Antibody Fv variants against a Peptoniphilus DUF4406 protein

The target is a DUF4406 domain-containing protein from Peptoniphilus: MHKWIESELFNFILNYYEKTKKLPKVFLSGAITERITTYKKYFREAEQLFEEIGVEVYNPSEIDVKTPWDDAMEKTISELSSCDFMYILKNWENSKGVKIEIDKAKELNIPVFCQ

The starting design is an antibody Fv: VH: QVQLVQSGAEVKKPGSSVKVSCKASGGSINDFRLSWVRQAPGQGLEWMGWIIPIQGITNYAQKFQGRVIITADESSNTAYMELNSLKSEDTAVYYCAKSPDSDSGFRLFVSTGAFDIWGQGTMVTVSS VL: DIVLTQTPLSLPVSLGDQASISCRSSQSLKPRRANRRRHWYLQKPGQSPKLLIYKVSNRASGVPDRFSGSGSGTDFTLKISRVEAEDLGVYFCSQREHIFSQTFGAGTKLELK

The two are predicted to dock like this:
Amino acid sequence: MHKWIESELFNFILNYYEKTKKLPKVFLSGAITERITTYKKYFREAEQLFEEIGVEVYNPSEIDVKTPWDDAMEKTISELSSCDFMYILKNWENSKGVKIEIDKAKELNIPVFCQ
Amino acid sequence: QVQLVQSGAEVKKPGSSVKVSCKASGGSINDFRLSWVRQAPGQGLEWMGWIIPIQGITNYAQKFQGRVIITADESSNTAYMELNSLKSEDTAVYYCAKSPDSDSGFRLFVSTGAFDIWGQGTMVTVSS
Amino acid sequence: DIVLTQTPLSLPVSLGDQASISCRSSQSLKPRRANRRRHWYLQKPGQSPKLLIYKVSNRASGVPDRFSGSGSGTDFTLKISRVEAEDLGVYFCSQREHIFSQTFGAGTKLELK
């Protein structure tokens, strides 16, 4: 199961590069408020892996947690439109923010892959 | 310690195909990314492609796209490289080589590590 | 597509000489990425290539300390402080710009005068 999900992401990246000669930009998505003590670690780990191969990363965990929710969502939705795919971290299913971002990715025809 | 042992030398006619094997021991092929690299006589090294066996994904150099097929068989712990439509210019020693081990398929995919272990090489001679 | 240019292609030496081999990449990398992606291999006569230096400056297991590597940006260098007979062979630089491909230099033959 994880093997198939990851291979779809890897094939997307390979195909994107073959067609454009550029690497795609990733939007990281994951639970923040539900994991307030540990969330930055998980975002940073994923960011580092993508950065190793030169995939540009938008990491919303760098938004100050004290930022008003509407302002944070406006910023993340604006940044999502400049990305080529979304990568969702594990244990996101109860996150309101992730669900909104998925819905927006669907509207924008941005592919979504889960960890 | 991982070792990579390749199949023996082959003599082929133009237009035929060759399939070289690379058997791992001392570790599982699912723990690394395996590449094929060739060296024509008196020439340098030329990367052909790789496989990540645990993910079942491959990537080929543009020059070999459409002619090379890299596969792996977990049950025999063996990878294979098949090169089709052979020409005299394909006469070379063919090496398999691995990237460093990882317990994560994602880390294998993004790895930029060196080829730390190489097979002994397989001479393929294509002559009319 | 990146190109690696090795210089010199042939390096005649006497035993005990210092030796320096350069590799220039058509693509500049910041030090952090260069340090992860650039490697050196030695192929002795009749043998398969063996890893010599990984991540620009780290010696592989069993490699003597007379070998050192350095560099970033477009250029990286392998140095041998005192050449010994077992050091003779062809040296290849490599760069893994991304996970999708690997490029080798054309090789530098280290040989006796």

Binder residues are marked HC (heavy chain) or LC (light chain) and numbered sequentially along each chain; unmarked residues belong to the target. All structures and binding outcomes here are computed predictions, not measurements.

The Fv sits across two helical stretches, one carrying F10, I13, L14 and Y17, the other L49, F50, E52 and I53. HC F106 and HC F109 in CDR-H3 bridge them. CDR-H2 lies along the target from K3 to L14, while LC F100 in CDR-L3 covers I13, L14, Y17 and L23.

1. The first variant combines HC I52L and HC Q55N in CDR-H2. HC I52 has no steady contact, while HC Q55 hydrogen-bonds to E6 and rests against F10. It ranks lower than the start, with no reliable pose. The shorter amide may miss E6, though the two mutations cannot be separated.

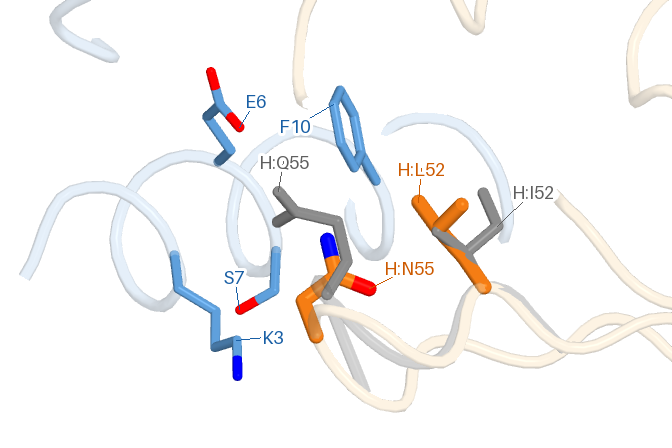
HC Q55N and HC I52L, overlaid on the earlier pose near K3, E6, S7 and F10, with old side chains gray, new ones orange and target residues blue. Only one of the repeated predictions is pictured each time, with dashes for its possible hydrogen bonds; the discussion ignores those that don't recur across predictions.

2. HC Q55S and HC T58A come with HC F106W. HC Q55 bonds to E6, HC T58 grazes L14, and HC F106 nestles among F10, L49, F50 and Y87. The variant ranks lower. Its placement is uncertain, so contacts cannot show which mutation is responsible.

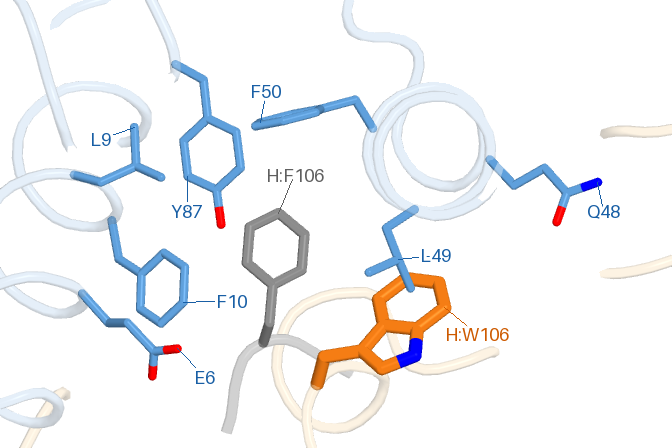
HC F106W, overlaid on the earlier pose among E6, L9, F10, Q48, L49, F50 and Y87.

3. Next are HC N59D, HC F109M, LC R36Y and LC R37F. HC N59 touches L14, HC F109 contacts F10, I13, L14 and I53, and both CDR-L1 arginines lie near E52. This set ranks lower and has no dependable pose. Losing a central ring, or two positive charges beside a glutamate, could each be costly.

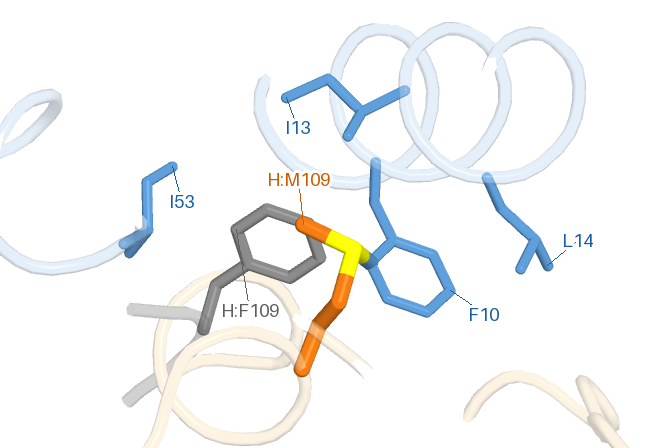
HC F109M with F10, I13, L14 and I53.

4. HC I54S, HC Q55D and LC H98N alter a backbone hydrogen-bond partner of K3, the partner of E6, and a ring lying against Y17, respectively. The ranking is about level, and the start stays. The pose shifts: HC S54 has no steady contact, and HC D55 and LC N98 only brush the target. HC W50 and HC I52 now meet F10, perhaps offsetting the losses.

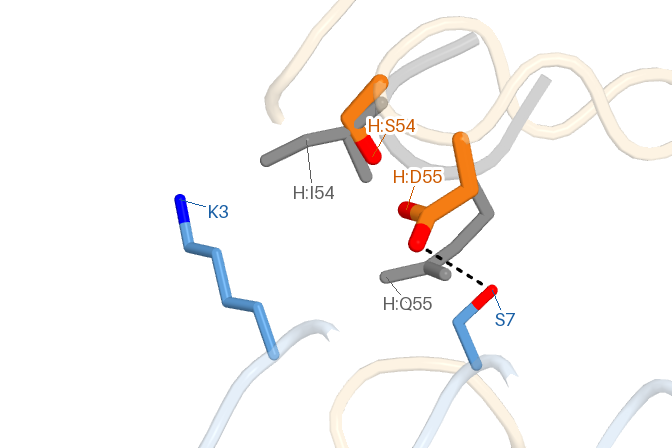
HC Q55D and HC I54S near K3 and S7, with the old binder overlaid on the new pose.

5. HC T58V replaces a hydroxyl with a methyl group at the edge of L14, and LC H98N removes the ring against Y17. The pair ranks lower, without a trustworthy pose. LC H98N was tolerated in variant 4, so its surroundings may matter.

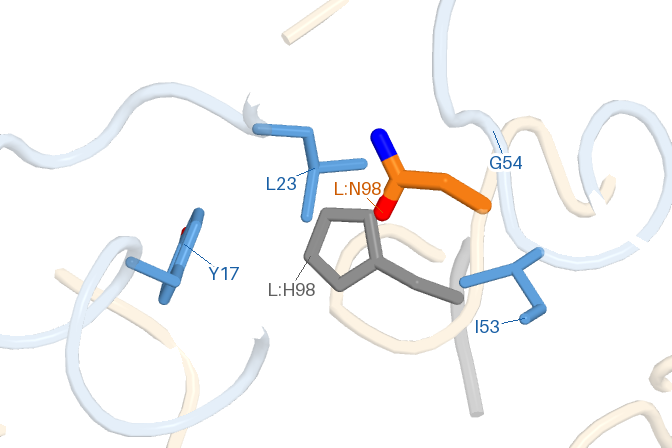
LC H98N with Y17, L23, I53 and G54.

6. HC I54Y and HC Q55I change the contacts with K3 and E6, while HC F109I and LC F100V replace the two rings that share I13 and L14. The result ranks lower, and no clear pose emerges. Smaller branched side chains plausibly cover this hydrophobic surface less well, and isoleucine's side chain cannot hydrogen-bond to E6.

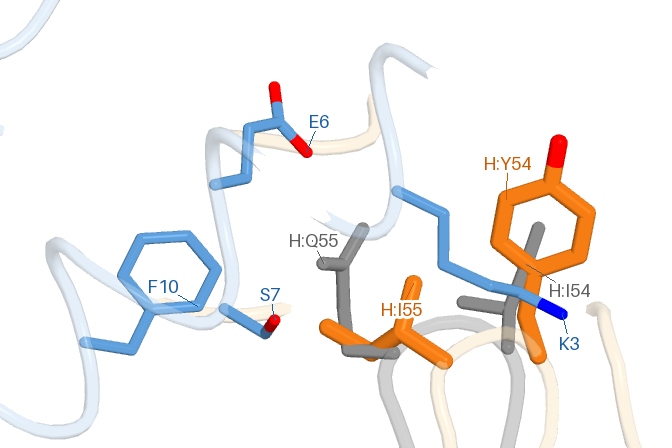
HC Q55I and HC I54Y, overlaid on the earlier pose near K3, E6, S7 and F10.

7. This variant joins HC Q55N, HC G105P and HC F106W. HC Q55 bonds to E6, HC G105 skims E6 and F10, and HC F106 contacts F10, L49, F50 and Y87. It ranks higher and becomes the best design so far. HC N55 now meets W4, HC P105 presses against E6 and F10, and HC W106 spans L9, F10, L49, F50 and I53. The larger ring probably fills more space between the helices, and proline may steady the loop. HC Q55N and HC F106W each appeared in a lower-ranked variant, so credit belongs to the combination.

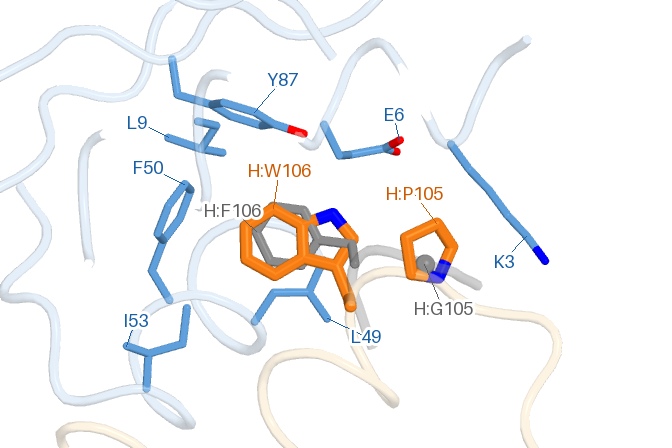
HC F106W and HC G105P with K3, E6, L9, L49, F50, I53 and Y87.

8. HC P105L replaces the proline against E6 and F10, and HC R107H changes a residue that now lacks steady contact. The ranking is essentially unchanged, and variant 7 stays. HC L105 keeps both contacts and adds K3, HC H107 stays unengaged, and LC H98 leaves Y17. Nonpolar contact at HC 105 may matter more than proline's rigidity.

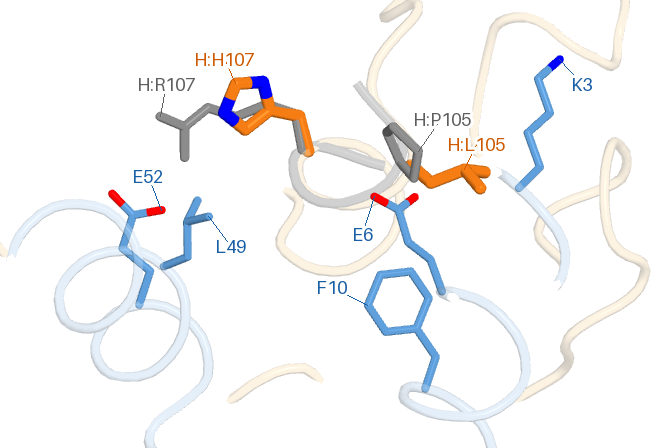
HC P105L and HC R107H with K3, E6, F10, L49 and E52.

9. The mutations are HC I54V, HC F109L and LC F100G. HC I54 touches K3, HC F109 covers F10, I13, L14 and I53, and LC F100 meets L14 and I53. The variant ranks far lower, with no credible pose. Removing both rings likely leaves the central hydrophobic patch poorly covered.

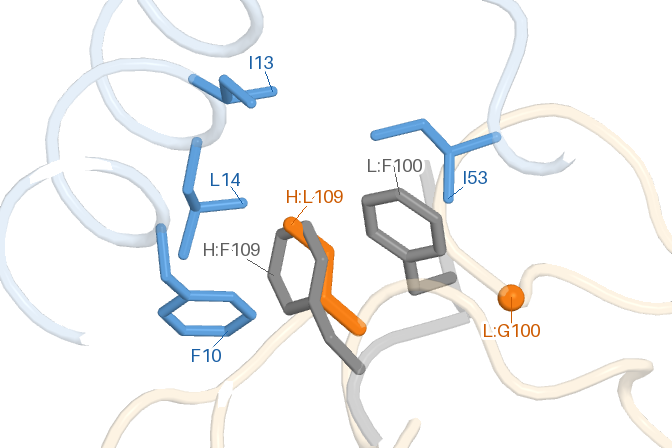
HC F109L and LC F100G with F10, I13, L14 and I53.

10. HC T58N and HC P105K accompany LC R96G and LC I99P. HC T58 grazes L14, HC P105 contacts E6 and F10, LC R96 hydrogen-bonds to the E52 backbone, and LC I99 touches Y17. Together they rank lower. HC N58 still grazes L14, LC G96 loses the bond, and LC P99 moves to I53. HC K105 only brushes H2 and F10, suggesting that a long charged side chain suits this spot poorly.

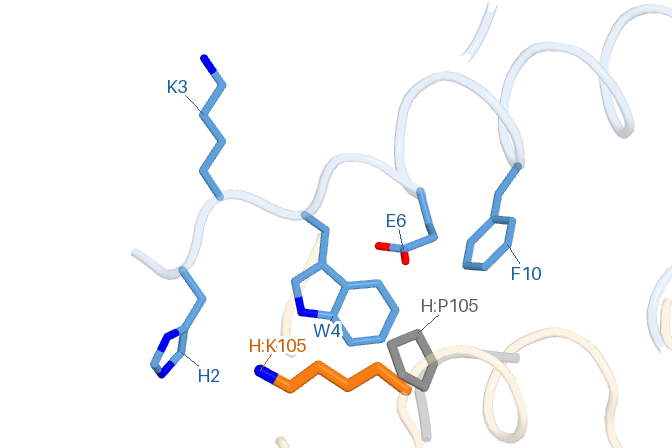
HC P105K with H2, K3, W4, E6 and F10.

11. HC R107E reverses a charge that has no steady partner, and LC R96L replaces the arginine bonded to the E52 backbone. The variant ranks higher and is carried forward. Neither new residue holds a steady contact. Instead, LC R32 forms a salt bridge with E52, LC R33 bonds to the E51 backbone, and LC F100 gains I13. The benefit seems indirect, perhaps because less crowding of positive charge lets CDR-L1 settle.

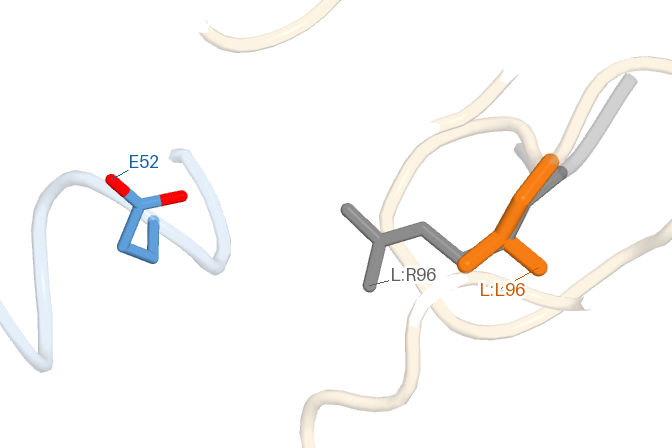
LC R96L with E52.

12. HC I52L, HC P53A and HC T58V are combined with LC I99P. HC I52 rests on W4, HC P53 has no steady contact, and HC T58 and LC I99 skim L14 and I53, respectively. Ranking higher, this becomes the best design so far. HC L52 keeps W4, HC A53 stays unengaged, HC V58 brushes L14 and E18, and LC P99 sits firmly against I53. HC I57 loses S7 and HC F109 loses L14. Closer packing at I53 may help, but three of these mutations appeared in lower-ranked variants, so the gain probably depends on context.

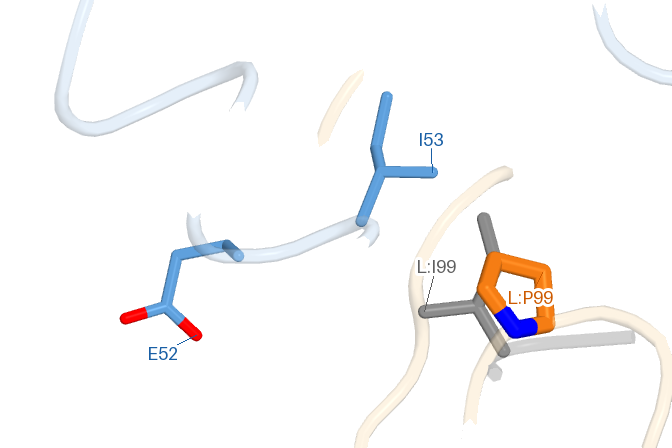
LC I99P with E52 and I53.

13. HC I54K, HC N59Y, HC F109T and LC R32Q replace, in turn, contacts with W4, with L14, with F10, I13 and I53, and the salt bridge to E52. The variant ranks far lower and cannot be placed reliably. A small polar threonine in the hydrophobic center and the lost charge pair are both plausible causes.

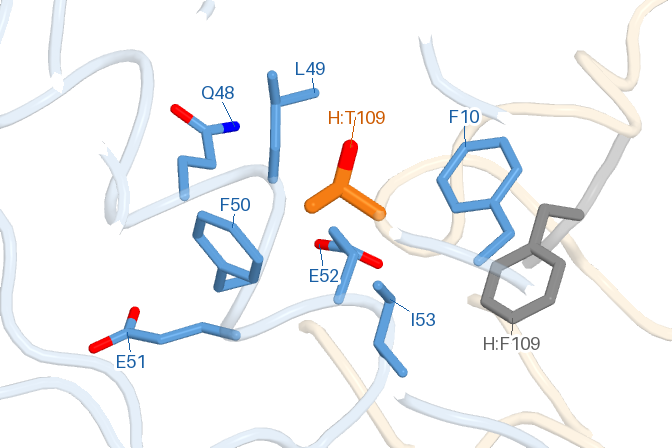
HC F109T, overlaid on the earlier pose near F10, Q48, L49, F50, E51, E52 and I53.

14. HC L52Y enlarges the residue against W4, and LC F100L replaces the ring covering I13, L14, Y17 and L23. This pair ranks far lower, with no convincing pose. Tyrosine may crowd W4, or leucine may cover too little of the patch.

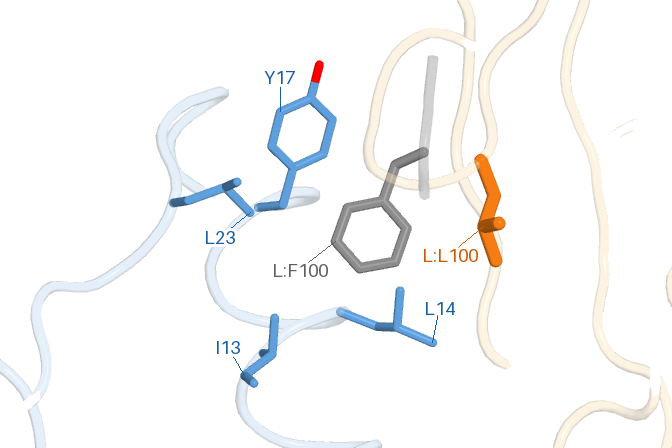
LC F100L with I13, L14, Y17 and L23.

Variant 12 is the best overall, ranking far higher than the start with a confidently predicted interface. It carries HC I52L, P53A, Q55N, T58V, G105P, F106W and R107E, plus LC R96L and I99P.

Final design: VH: QVQLVQSGAEVKKPGSSVKVSCKASGGSINDFRLSWVRQAPGQGLEWMGWILAINGIVNYAQKFQGRVIITADESSNTAYMELNSLKSEDTAVYYCAKSPDSDSPWELFVSTGAFDIWGQGTMVTVSS VL: DIVLTQTPLSLPVSLGDQASISCRSSQSLKPRRANRRRHWYLQKPGQSPKLLIYKVSNRASGVPDRFSGSGSGTDFTLKISRVEAEDLGVYFCSQLEHPFSQTFGAGTKLELK

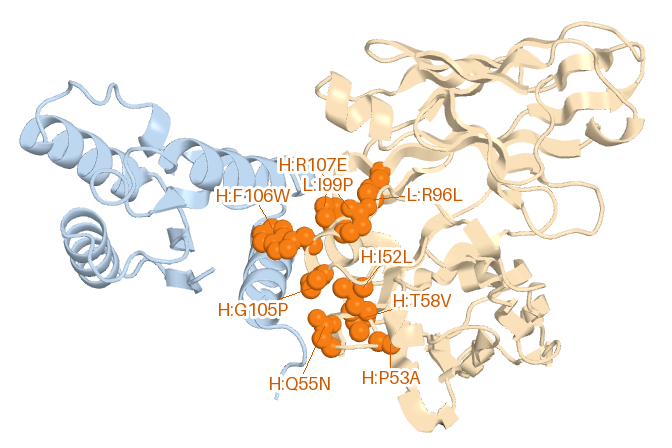
The final complex, with the target pale blue, the binder pale orange and side chains that differ from the start as orange spheres.

The predictions favor aromatic coverage of the hydrophobic surface on the two helices: tryptophan at HC 106 against L9, F10, L49, F50 and I53, phenylalanine at HC 109 against F10, I13 and I53, and phenylalanine at LC 100 against I13, L14, Y17 and L23. Around this core, they favor proline or leucine at HC 105 beside F10, aliphatic residues at HC 52 and HC 54 against W4, and proline at LC 99 against I53. At the rim, HC N55 hydrogen-bonds to S7, and LC R32, R36 and R37 form salt bridges with E52.

The predictions argue against lysine at HC 105, against stripping the arginines near E52 from CDR-L1, and most consistently against replacing HC F109 or LC F100 with smaller, nonaromatic residues. Every variant that replaced either ring ranks lower, although none of these mutations was tested alone.